Biochemist: The target is an SCP2 domain-containing protein from Microbacterium.

Target sequence: MTCAARPTYTEIHEWVTEYEKHDRVAHATVHVLRQDDPEHLESGMVAIHLNHGPASISLNVDCERKWTASLSERSGEFPLSGGHLIALGEELFTTGKLCEYLQSRTDGTVNTAPAELS

Starting minibinder: VSRARLIRAFAAYVFRLAWLFTRHLHSGGSPSAEPLALLASVIYREARRGGFSPEQAEDFVEFFVAIVRNELRQARRERRRRR

The structures and binding effects here are computed rather than measured, so they may be mistaken.

What is the verdict on Glu55Leu with Asp59Leu?

Structural biologist: Strongly detrimental, by prediction. In the binder's third helix, Glu55 rests against target Arg34, while Asp59 touches Leu33, forms a salt bridge with Arg34 and hydrogen-bonds to its backbone. Leucine side chains can make neither polar interaction, which may be why this design has no reliable placement on the target. I can't divide the blame between the edits.

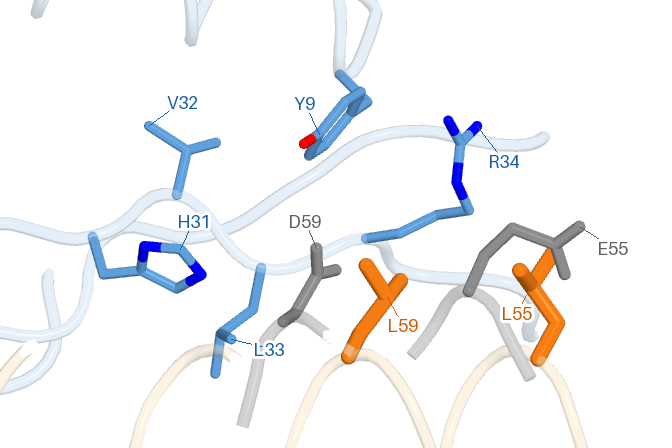
Asp59Leu and Glu55Leu near target Leu33 and Arg34, with old side chains gray, new ones orange and target residues blue. In every panel, a dashed line is a polar contact in that particular model; only those that persist from model to model count as bonds in the text.

Biochemist: So if I introduce Phe63Tyr, does binding go down?

Structural biologist: No, it is predicted to hold steady. On the same helix, either ring lies against target His31, Ala47 and His49. Tyrosine adds a hydrogen bond to the His49 backbone, but binder Ile7 loses target Leu33 and binder Phe15 loses target Arg74, perhaps cancelling the gain. The parent sequence is still the starting one.

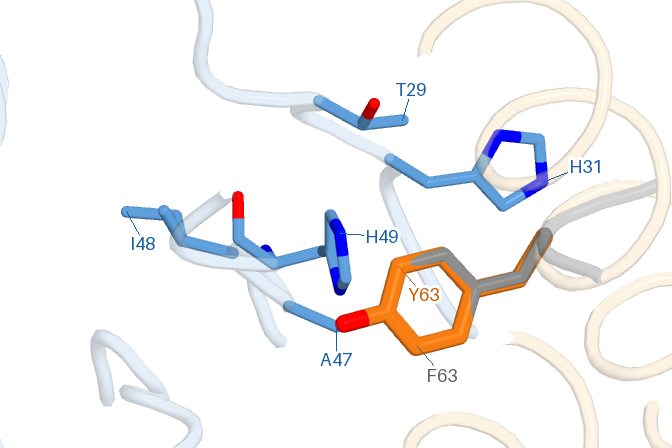
Phe63Tyr beside target His31, Ala47 and His49.

Biochemist: Suppose someone swapped in Ala11Gly and Phe63Trp. Would that be an upgrade for binding?

Structural biologist: No, a predicted downgrade, with an uncertain binding position. Ala11, in the binder's first helix, only grazes target Leu33, but glycine could loosen that helix. Tryptophan may also be too bulky for the patch that phenylalanine covers. Either edit could be responsible.

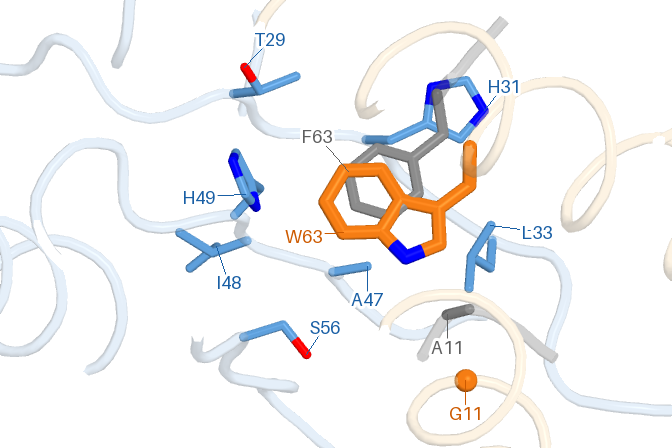
Phe63Trp and Ala11Gly near target His31, Leu33, Ala47 and His49.

Biochemist: Verdict on Phe60His with Glu62Gly?

Structural biologist: Very detrimental in the prediction, which finds no dependable docking arrangement. Binder Phe60 covers target Leu33, and binder Glu62 leans on and hydrogen-bonds to target His31. Histidine is a more polar partner for leucine, while glycine removes a side chain and can weaken the third helix. Both are plausible costs.

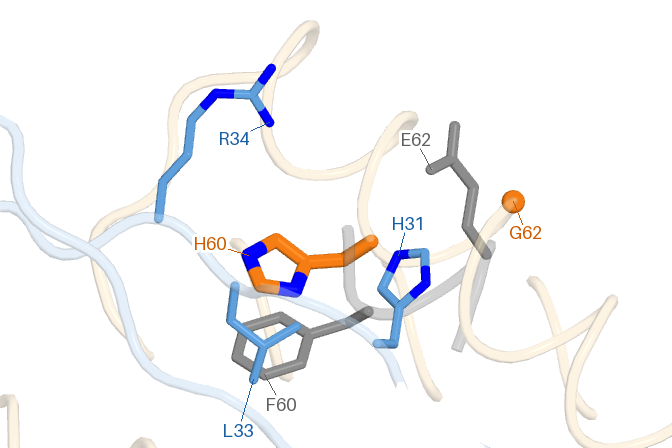
Phe60His and Glu62Gly laid onto the parent's pose, near target His31, Leu33 and Arg34.

Biochemist: If I introduce Arg3Asn and Ala66Lys, does binding drop?

Structural biologist: No, predicted binding rises sharply. Binder Ala66 hardly reaches target Thr29, whereas lysine lies along it, hydrogen-bonds to the Val30 backbone and forms a salt bridge with Glu20. Near the binder's N-terminus, Asn3 gives up arginine's salt bridge to target Asp36, but neighboring Ser2 picks up target Gln35 and Asp36. Lysine's reach is a tempting explanation, though neither edit is isolated. Both go into the parent sequence.

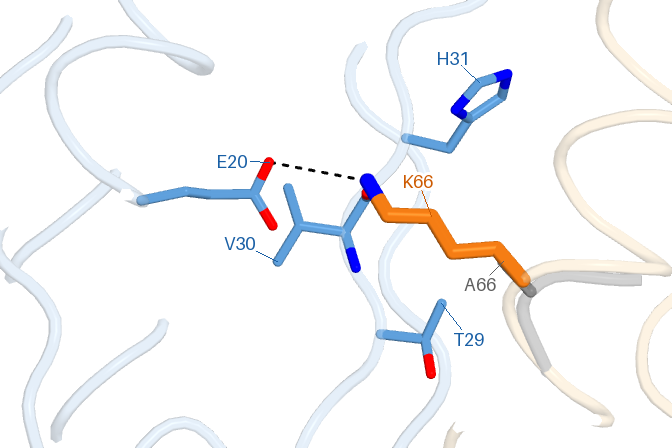
Ala66Lys with target Glu20, Thr29 and Val30.

Biochemist: Would swapping in Glu71Tyr be an upgrade?

Structural biologist: No, the prediction is more of a wash. Glu71, on the binder's third helix, hydrogen-bonds to target His49, and tyrosine finds no lasting partner. That bond seems dispensable, perhaps because water competes well for it. Glutamate stays.

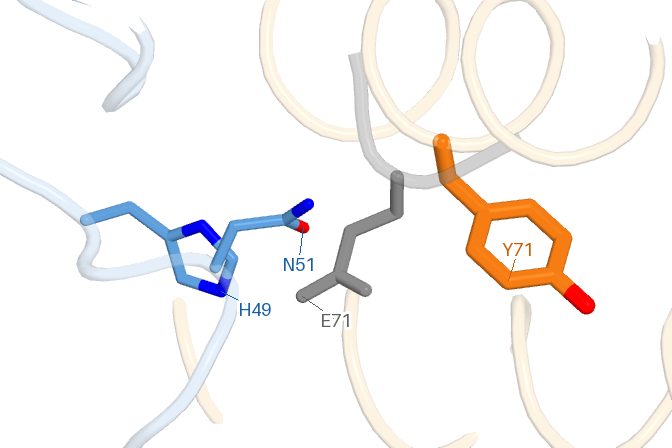
Glu71Tyr near target His49 and Asn51.

Biochemist: And the verdict on Phe15Tyr?

Structural biologist: Neutral, as modelled. In the parent sequence, this first-helix phenylalanine touches target His49, Pro54 and Ser56. Tyrosine keeps only His49, and binder Ser2 slips off target Asp36. The hydroxyl gains no partner and the lost contacts appear to cost little. The edit isn't kept.

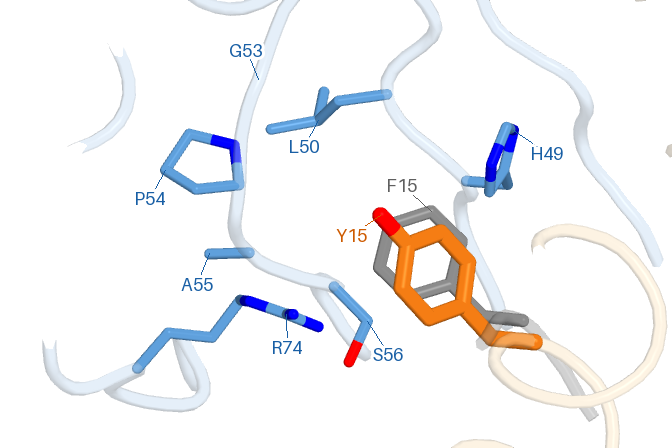
Phe15Tyr beside target His49, Pro54 and Ser56.

Biochemist: So if I introduce Phe15Ile instead, does binding go down?

Structural biologist: No, it is expected to go up. Isoleucine keeps target His49 and loses the same contacts as tyrosine, so contacts alone don't explain the difference. A compact aliphatic side chain may simply fit here better than a ring. Ile15 joins the parent sequence.

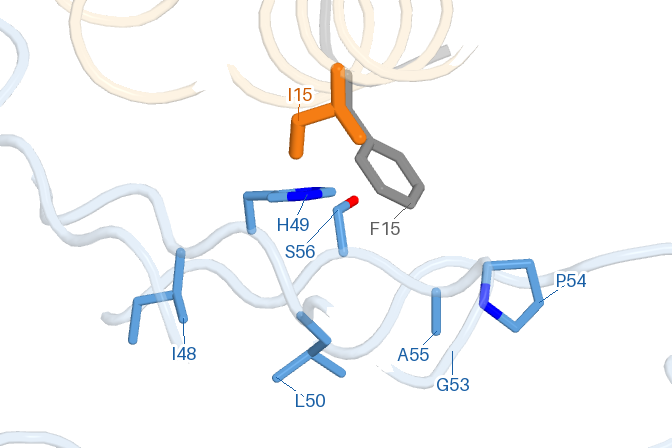
Phe15Ile beside target His49, Pro54 and Ser56.

Biochemist: Suppose someone made Arg8Asn and Glu62Asn. An upgrade?

Structural biologist: No, a computed downgrade. Arg8 stretches from the binder's first helix across target Met45 and Ser58; the shorter asparagine hydrogen-bonds to Ser58 but leaves Met45. Binder Asn62 still touches target His31, without glutamate's hydrogen bond. Reduced reach could matter at either position, as could asparagine's weak preference for helices.

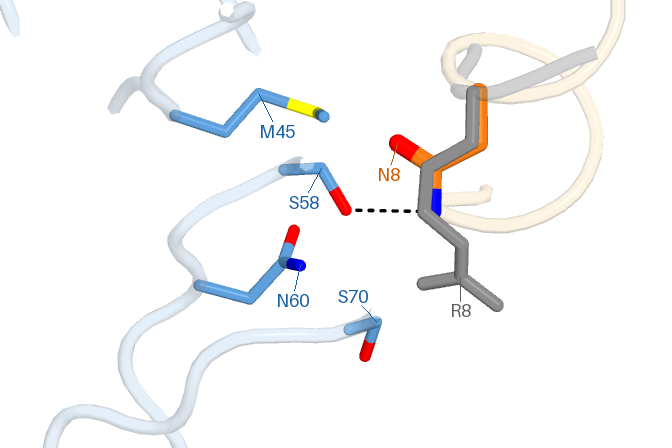
Arg8Asn near target Met45 and Ser58.

Biochemist: Verdict on Ser53Arg?

Structural biologist: Beneficial, the prediction says. From the loop before the binder's third helix, serine just brushes target Asp36. Arginine forms salt bridges with Asp36 and Glu42, so a long, positive side chain seems to suit this acidic patch. Elsewhere, binder Ser2 regains target Asp36 and binder Arg8 hydrogen-bonds to target Asn60, though binder Glu62 loses its bond to target His31. The parent sequence takes Arg53.

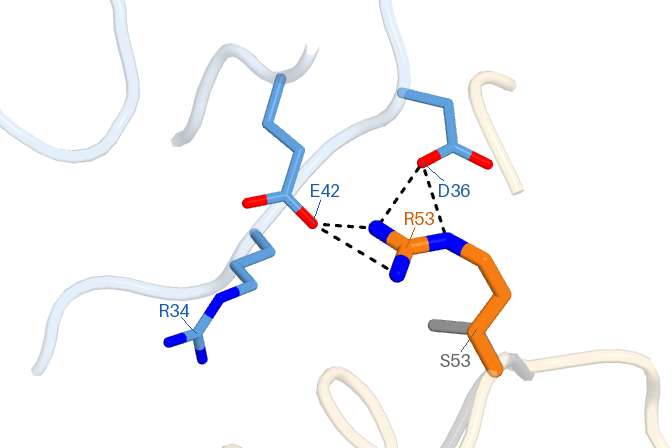
Ser53Arg with target Arg34, Asp36 and Glu42.

Biochemist: If I introduce Leu6Met and Gln74Tyr, does binding suffer?

Structural biologist: Yes, it drops steeply in the prediction. Neither leucine nor methionine at binder position 6 stays in touch with the target. Late in the third helix, Tyr74 trades glutamine's hydrogen bond with target Asn51 for contact with His27. Binder Val1 and Ser2 also lose their backbone hydrogen bonds to target Asp36 and Gln35. This design alone can't show which edit matters.

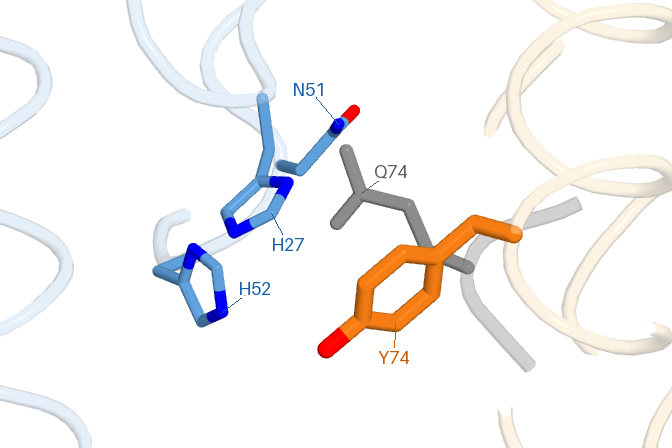
Gln74Tyr near target His27, Asn51 and His52.

Biochemist: Would Ala12Ser be an upgrade?

Structural biologist: No, predicted binding is about the same. Alanine, in the binder's first helix, has no persistent target contact, and serine merely skims target Ser56 and Ser72. Binder Arg8 loses its bond to target Asn60, apparently at little cost. Alanine stays.

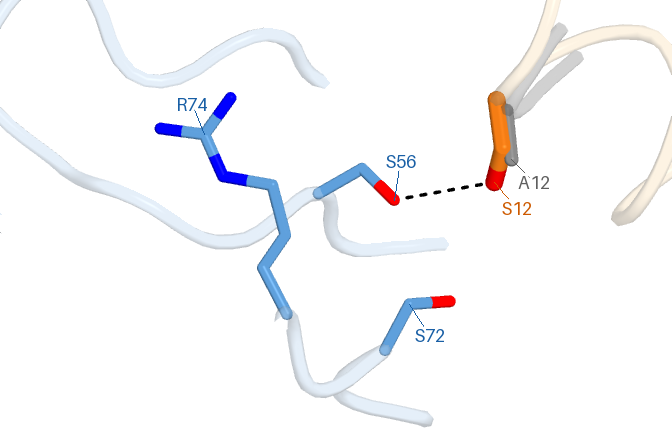
Ala12Ser near target Ser56, Ser72 and Arg74.

Biochemist: What is the verdict on Arg16Asp?

Structural biologist: Detrimental, by prediction. This first-helix arginine has no regular target partner. Aspartate comes near target Arg74 without forming a salt bridge, and binder Trp19 gains target Phe78, but the binder's N-terminal hydrogen bonds disappear. Aspartate is a poor helix former, and the charge reversal might also unsettle the binder.

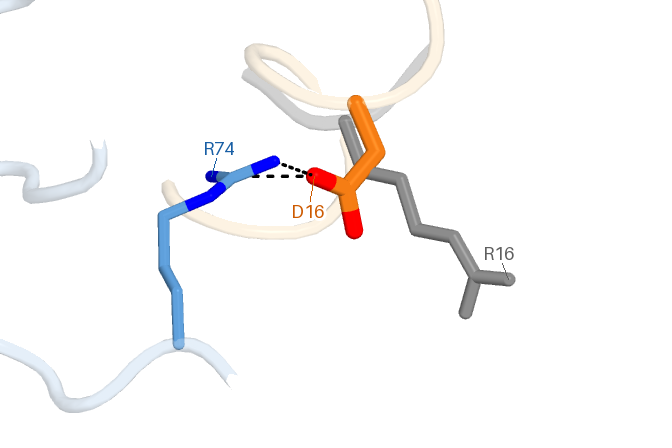
Arg16Asp near target Arg74.

Biochemist: So if I introduce Leu6Met by itself, does binding go down?

Structural biologist: Yes, the predicted fall is large. Position 6 still makes no sustained target contact, yet binder Val1 and Ser2 again lose their hydrogen bonds. This edit is enough to account for the earlier decline with Gln74Tyr. I infer an indirect effect, perhaps leucine helping to position the start of the first helix.

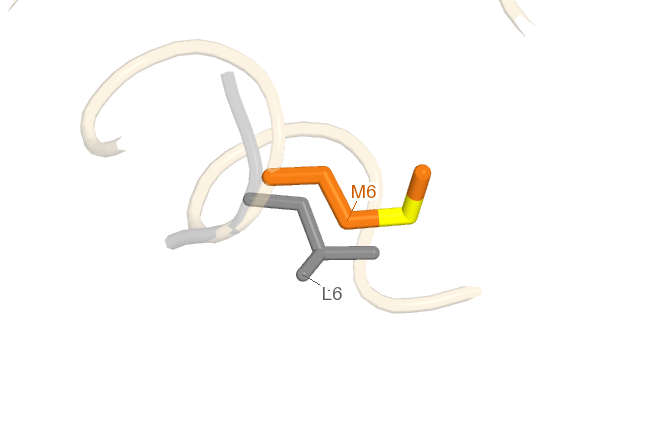
Leu6Met, with no target residue close enough to draw.

Biochemist: Suppose someone swapped in Leu39His. Would that improve binding?

Structural biologist: No, it is modelled as a downgrade. Position 39 is in the binder's second helix, where neither side chain engages the target, but the N-terminal hydrogen bonds go here too. Local contacts offer no explanation; polar histidine may disturb packing between the binder's helices.

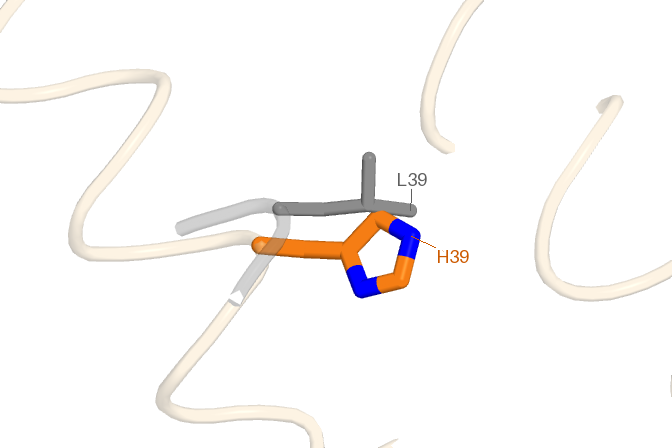
Leu39His, with no target residue near enough to show.

Biochemist: Verdict on Ile15Pro?

Structural biologist: Severely detrimental, as computed. Proline touches target His49 just as isoleucine does, but the binder's N-terminal hydrogen bonds are lost. Unlike the other residues tried here, proline lacks a backbone amide hydrogen, so it probably distorts the first helix.

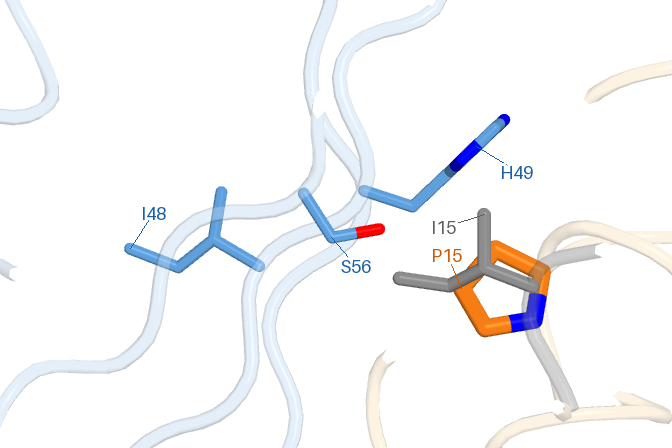
Ile15Pro beside target Ile48, His49 and Ser56.

Biochemist: If I introduce Ile7Thr and Pro31Leu, does binding go down?

Structural biologist: Yes, predicted binding falls a long way. Binder Ile7 nestles against target Leu33, Gln35 and Met45. The smaller, more polar threonine loses Gln35, and the N-terminal hydrogen bonds vanish as well. Binder position 31 stays clear of the target either way, though removing proline could reshape its loop. The two effects can't be separated.

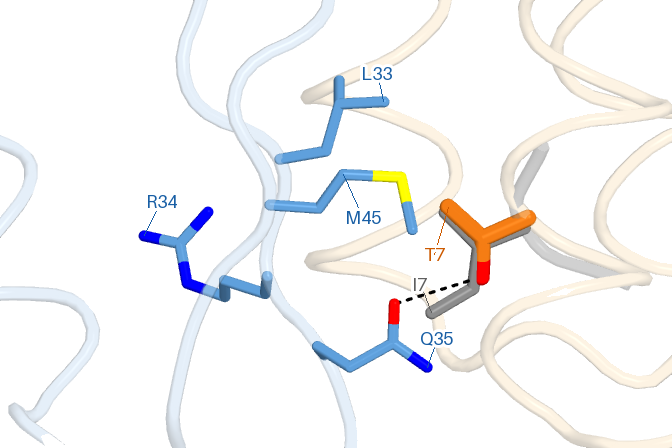
Ile7Thr near target Leu33, Gln35 and Met45.

Biochemist: Suppose someone made Gln74Tyr alone. Would that be an upgrade?

Structural biologist: No, more of a wash in the prediction. Binder Tyr74 gives up glutamine's hydrogen bond to target Asn51, but rests against and hydrogen-bonds to His52, seemingly an even exchange. That further implicates Leu6Met in the combined design. Glutamine stays.

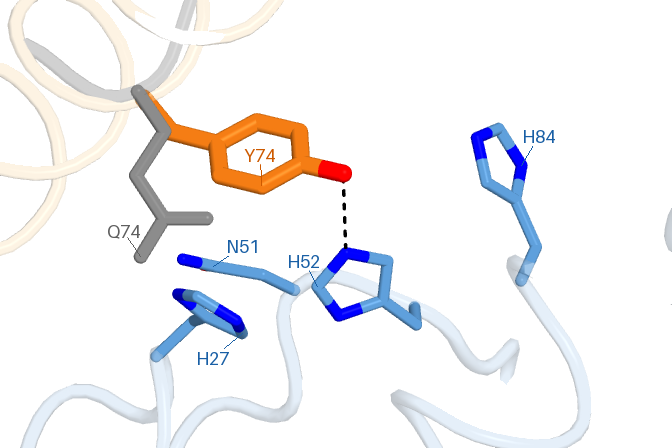
Gln74Tyr near target His27, Asn51 and His52.

Biochemist: Which design comes out best overall?

Structural biologist: The one carrying Arg3Asn, Phe15Ile, Ser53Arg and Ala66Lys. It is predicted to bind far better than the start, with a confidently modelled interface.

Its sequence is: VSNARLIRAFAAYVIRLAWLFTRHLHSGGSPSAEPLALLASVIYREARRGGFRPEQAEDFVEFFVKIVRNELRQARRERRRRR

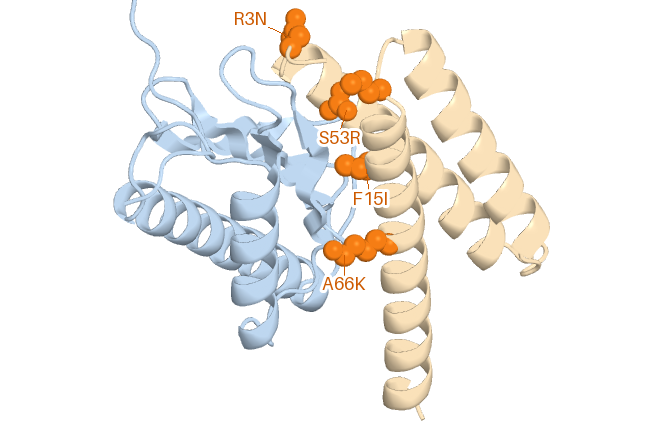
The final complex, with the target pale blue, the binder pale orange and side chains that differ from the start as orange spheres.

Biochemist: So what does this target want from a binder?

Structural biologist: The predictions favor hydrophobic side chains over the target's strands: binder Ile7 and Phe60 at target Leu33, an isoleucine at binder position 15 against target His49, and a phenylalanine or tyrosine at binder position 63 across target His31, Ala47 and His49. Binder Ile67 covers target Thr29 and His49, and binder Arg8 reaches over target Met45.

Around that center they favor matched charges and hydrogen bonds: binder Asp59 at target Arg34, binder Arg53 at target Asp36 and Glu42, and the binder's N-terminal backbone at target Gln35 and Asp36. Binder Lys66 reaches target Thr29 and the Val30 backbone, although its Glu20 salt bridge does not persist in the final model. The preferences at binder positions 7, 8, 59, 60 and 66 are less certain, since they rest on paired edits. Positions 12, 71 and 74 tolerate the changes tried.

The predictions argue against replacing the binder's acids at 55 and 59 together with leucines, putting proline at 15 or aspartate at 16, and swapping Leu6 for methionine or Leu39 for histidine. Those leucines lie away from the target, yet they seem to support the shape that presents the interface.